# Side-chain replacements in a nanobody modelled against toxin CcdB

Target, toxin CcdB from an unclassified Sphingomonas: MAQFDVFRLSDSSLVLDCQSDLINAYETRFVVPLIVAEADAVIIPRLHPRFRIEETDVVMVTQFAGTISRRELMTRIGSLEHERLRIISAIDVLTGSG

Starting nanobody: QVQLVESGGGSVQAGGSLRLSCAASGYTDSIFQFGWFRQAPGKEREGVAALATENGITYYADSVKGRFTVSLDNAKNTVYLQMNSLKPEDTALYYCAAALLIRRGGILRISDSYWGQGTQVTVSA

The site comprised the target's I35–A37 strand, the following E38–H48 loop region and nearby residues including V59, Q63 and F64. It combined hydrophobic side chains with acidic E38 and D40. The nanobody initially engaged it through all three complementarity-determining regions (CDRs) and the framework. Both chains are numbered sequentially, without an antibody numbering scheme.

All structures and outcomes were computed rather than measured and may not describe real binding. Each round tested a binder replacement against the incumbent, the best design up to that point.

## 1. Q33->N

Predicted affinity decreased with Q33->N in CDR1. The glutamine had hydrogen-bonded to the target's H48 and V42 backbone while lying against I43 and I44. Asparagine offered the same amide on a shorter stem, but the variant could not be placed reliably, leaving the cause unresolved.

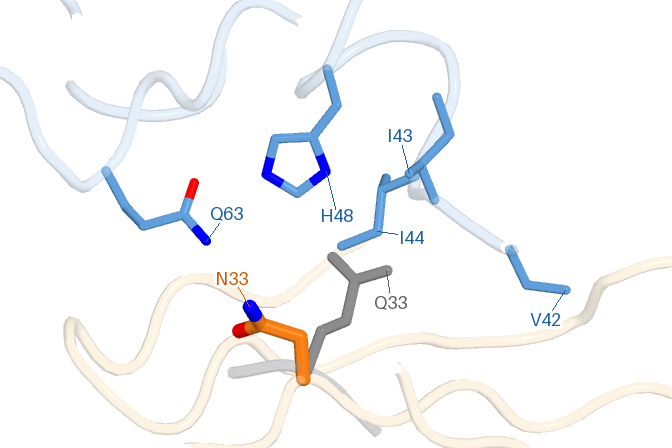
Q33->N overlaid on the earlier pose near target V42, I43, I44 and H48, with the old side chain gray, the new one orange and target residues blue. Only one of the repeated predictions is pictured each time, with dashes for its possible hydrogen bonds; only those that persist from model to model count as bonds in the text.

## 2. A99->K

A99->K in CDR3 left predicted affinity about level. The alanine had only grazed target V42, whereas lysine formed a salt bridge with E38. The pose also changed, so the value of the charge pair alone could not be judged. The incumbent was retained.

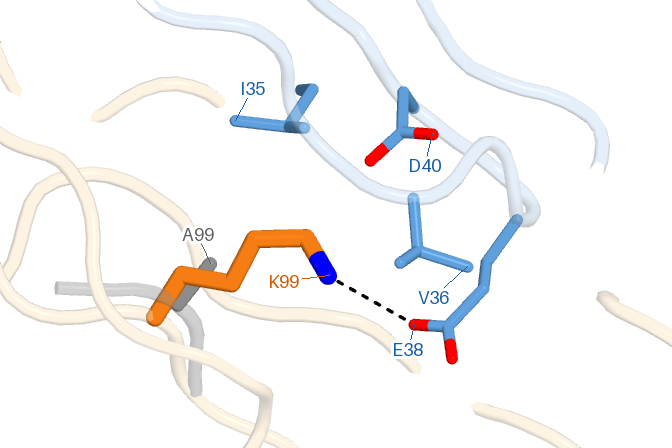
A99->K near target V36, E38 and D40, with the old binder overlaid on the new pose.

## 3. S113->I

The CDR3 replacement S113->I was computed to be neutral. Serine had touched target V42 and hydrogen-bonded to its backbone; isoleucine exchanged that bond for packing along D40–I43. Several other contacts disappeared, including the salt bridge from binder R104 to target E38, so gains and losses may have cancelled.

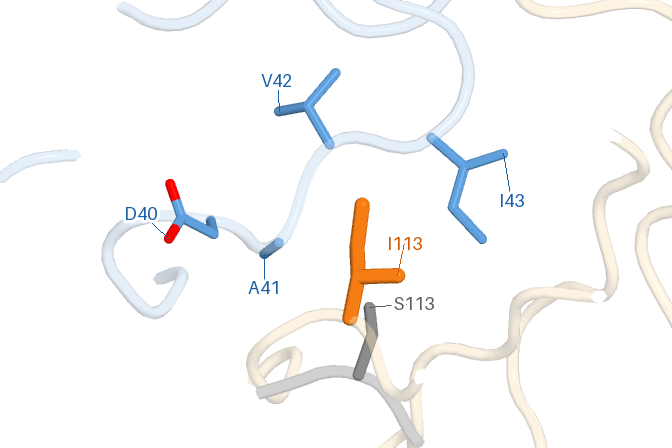
S113->I beside target D40, A41, V42 and I43.

## 4. L101->D

L101->D in CDR3 was inferior by the score. Leucine had rested against the target's I35 and F64, and the variant yielded no dependable pose. A short, charged side chain was probably a poor partner for these hydrophobic residues.

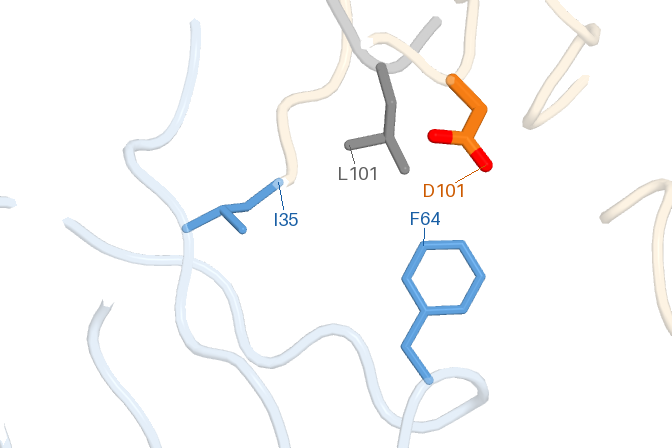
L101->D near target I35 and F64.

## 5. Y59->W

Predicted affinity was essentially unchanged by Y59->W in CDR2. The larger ring kept tyrosine's contact with target I44 and reached P45. Elsewhere, new contacts formed while binder L101 lost target I35 and binder W115 lost target V42, suggesting a redistribution of packing without net benefit.

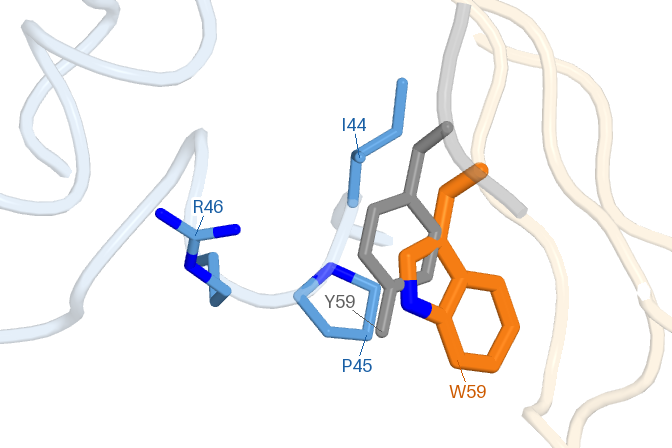
Y59->W beside target I44, P45 and R46.

## 6. I110->V

I110->V in CDR3 was computed to be unfavorable. Isoleucine had packed against target A37, A41 and V59, while its backbone hydrogen-bonded to those of V36 and E38. The variant's placement was uncertain. Valine can form the same backbone bonds, so its smaller side chain may have underfilled the site.

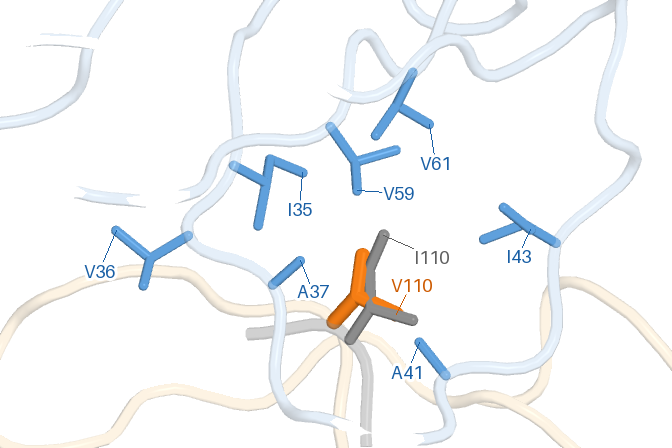
I110->V among target V36, A37, A41 and V59.

## 7. D112->T

The score barely distinguished D112->T, in CDR3, from the incumbent. Aspartate had hydrogen-bonded to the target's D40 backbone but sat close to the like charges of E38 and D40. Threonine removed that repulsion and still touched D40. The hydrogen bond and binder R104's salt bridge were lost, possibly offsetting the relief.

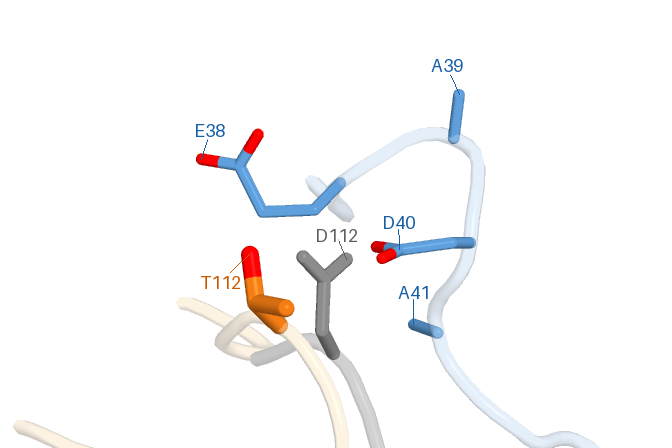
D112->T alongside target E38, A39 and D40.

## 8. S113->P

Predicted affinity fell with S113->P. Serine's contact and hydrogen bond with target V42 gave way to a model with no reliable pose. Isoleucine had shed that bond without penalty, so proline's rigid ring and missing backbone NH were likelier causes.

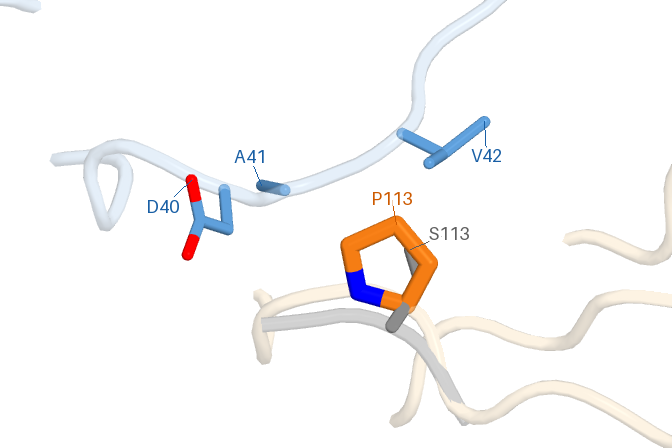
S113->P overlaid on the earlier pose near target D40, A41 and V42.

## 9. I107->M

I107->M in CDR3 made little difference to predicted affinity. Isoleucine had only brushed target V36, and the longer, flexible methionine reached S12. This peripheral contact apparently added little.

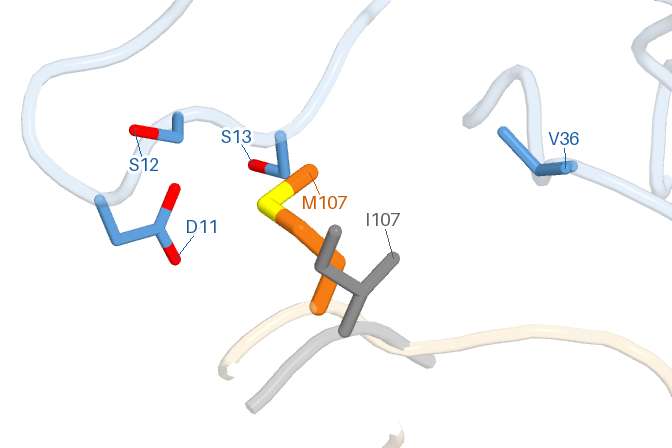
I107->M near target S12 and V36.

## 10. L101->A

L101->A was computed to be unfavorable. Trimming the leucine that met target I35 and F64 left the complex without a trustworthy pose. Because alanine is uncharged, this result and round 4 together suggested a need for hydrophobic bulk here.

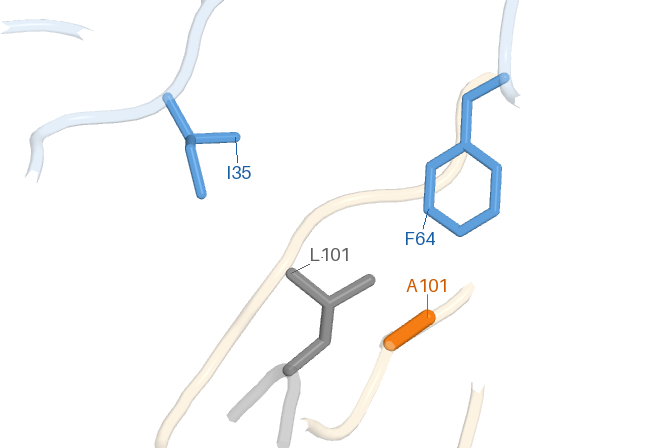
L101->A facing target I35 and F64.

## 11. R104->W

The CDR3 variant R104->W was inferior by the score. Tryptophan could not reproduce arginine's salt bridge with target E38, and no convincing pose emerged. That bridge had vanished without net cost in rounds 3 and 7, so the bulky aromatic ring may also have contributed.

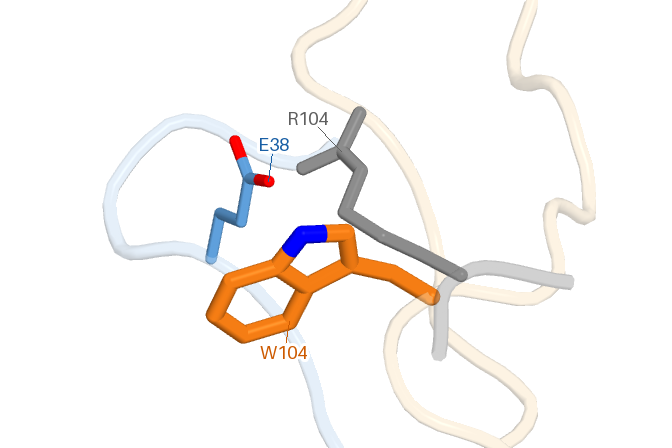
R104->W near target E38.

## 12. R109->T

Predicted affinity increased greatly with R109->T in CDR3, and the variant became the incumbent. Arginine had packed against target V36, whereas threonine contacted both V36 and E38. Binder I107 also closed onto V36, and binder D112 gained packing and a backbone hydrogen bond with E38. Compact, β-branched threonine favors an extended backbone and may have seated CDR3 more closely along the target strand.

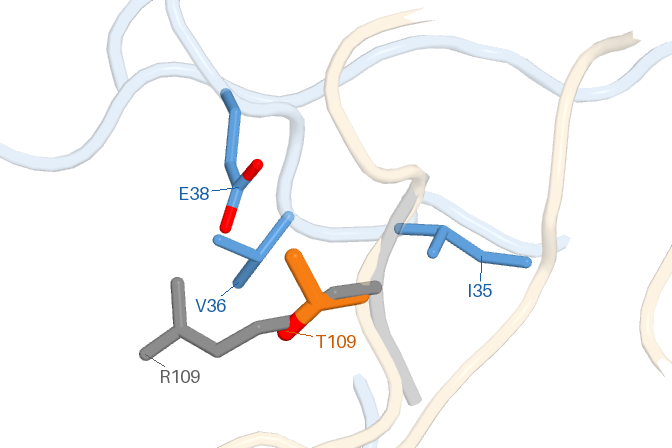
R109->T beside target I35, V36 and E38.

## 13. T109->Y

Against the new incumbent, T109->Y was computed to be strongly unfavorable. Tyrosine kept the contact with target V36 but lost E38, and binder I107 no longer packed against V36. Like arginine, it may have been too large for the close fit that threonine allowed. T109 was retained.

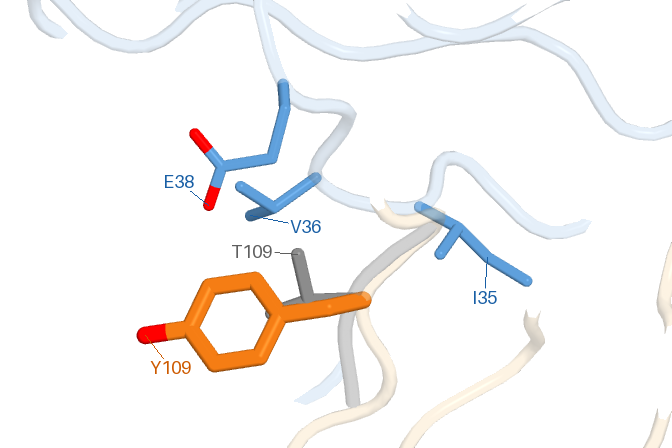
T109->Y beside target I35, V36 and E38.

## 14. I110->P

I110->P was far inferior by the score. In the incumbent, isoleucine contacted target I35, A37, A41 and V59 and paired through its backbone with V36 and E38. The variant could not be positioned with confidence. Proline lacks both an amide hydrogen and isoleucine's reach, so it probably compromised pairing and packing together.

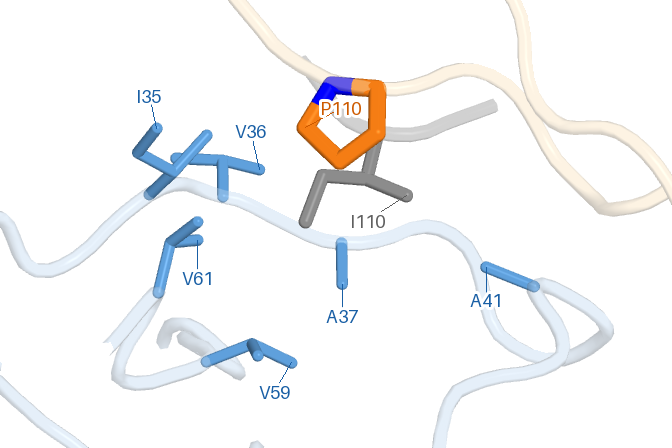
I110->P overlaid on the earlier pose among target I35, V36, A37, A41 and V59.

## 15. D112->S

D112->S was computed to be roughly neutral. Serine preserved the backbone hydrogen bond to target E38, added another bond to that residue and removed the charge repulsion. It gave up aspartate's packing against E38 and D40 and its bond to the D40 backbone. As with threonine, the exchange appeared balanced.

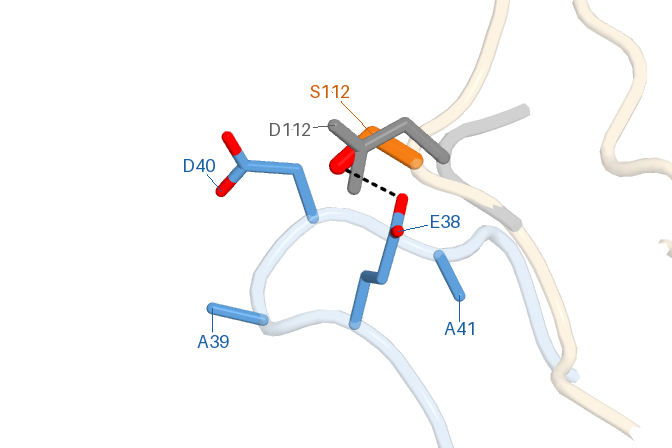
D112->S alongside target E38, A39 and D40.

## 16. S113->D

Predicted affinity decreased sharply with S113->D. Aspartate maintained the hydrogen bond to the target's V42 backbone but no longer packed against that residue. So small a change in contacts hardly explained the outcome; placing a negative charge near target D40 and binder D112 may have been costly.

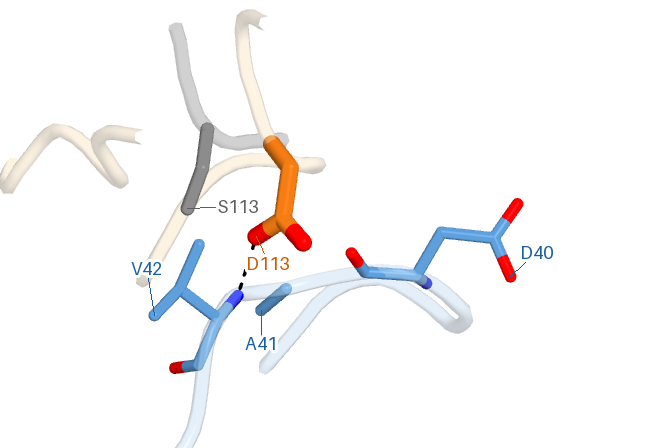
S113->D near target D40, A41 and V42.

## 17. S113->F

S113->F was on a par with the incumbent by the score. Phenylalanine replaced serine's interactions with target V42 by packing against D40, A41 and I43, and binder framework residue F37 switched from V42 to I43. As in round 3, the interface seemed to accommodate hydrophobic bulk without profiting from it.

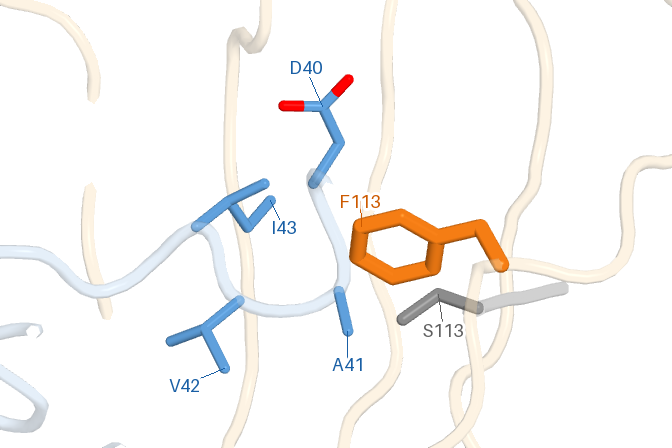
S113->F beside target D40, A41, V42 and I43.

## 18. Q33->A

Q33->A was computed to be highly favorable and was carried forward. The incumbent's glutamine had hydrogen-bonded to target H48, whereas alanine packed against V42. Binder F32, A52 and A99 gained contacts with target I43, I44 and A41, respectively, although binder Y59 lost I44 and binder S113 lost its packing on V42. A small nonpolar side chain probably let these surfaces close together, which the polar asparagine of round 1 may not have allowed.

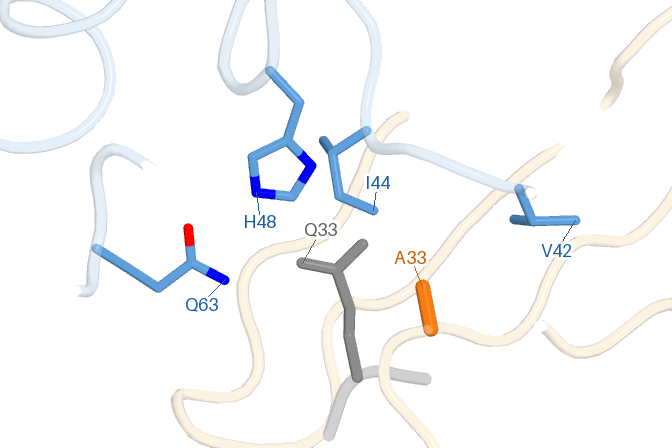
Q33->A near target V42, I44 and H48.

## Final design and preferences of the target

The best design carried Q33->A/R109->T, had a confidently modelled interface and was far superior to the start by the score.

Final nanobody: QVQLVESGGGSVQAGGSLRLSCAASGYTDSIFAFGWFRQAPGKEREGVAALATENGITYYADSVKGRFTVSLDNAKNTVYLQMNSLKPEDTALYYCAAALLIRRGGILTISDSYWGQGTQVTVSA

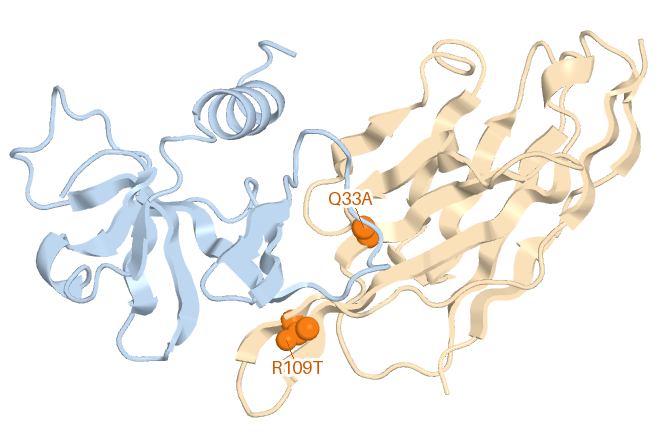
The final complex, with the target pale blue, the binder pale orange and the side chains differing from the start as orange spheres.

The predictions favored a CDR3 paired with the backbone of target V36 and E38 and anchored by hydrophobic side chains. Isoleucine was preferred at binder position 110, against target I35, A37, A41 and V59, and leucine at 101, against target F64. Compact residues suited two other binder positions: threonine at 109, beside target V36 and E38, and alanine at 33, against target V42. Arginine at 104, paired with target E38, was preferred to tryptophan.

Binder positions 59, 99, 107 and 112 tolerated the replacements tried, and 113 accepted serine, isoleucine or phenylalanine, but extra contacts there brought no clear predicted gain. The predictions argued against shortening either hydrophobic anchor, against proline at 110 or 113 and aspartate at 101 or 113, and against large side chains at 109 or amide side chains at 33.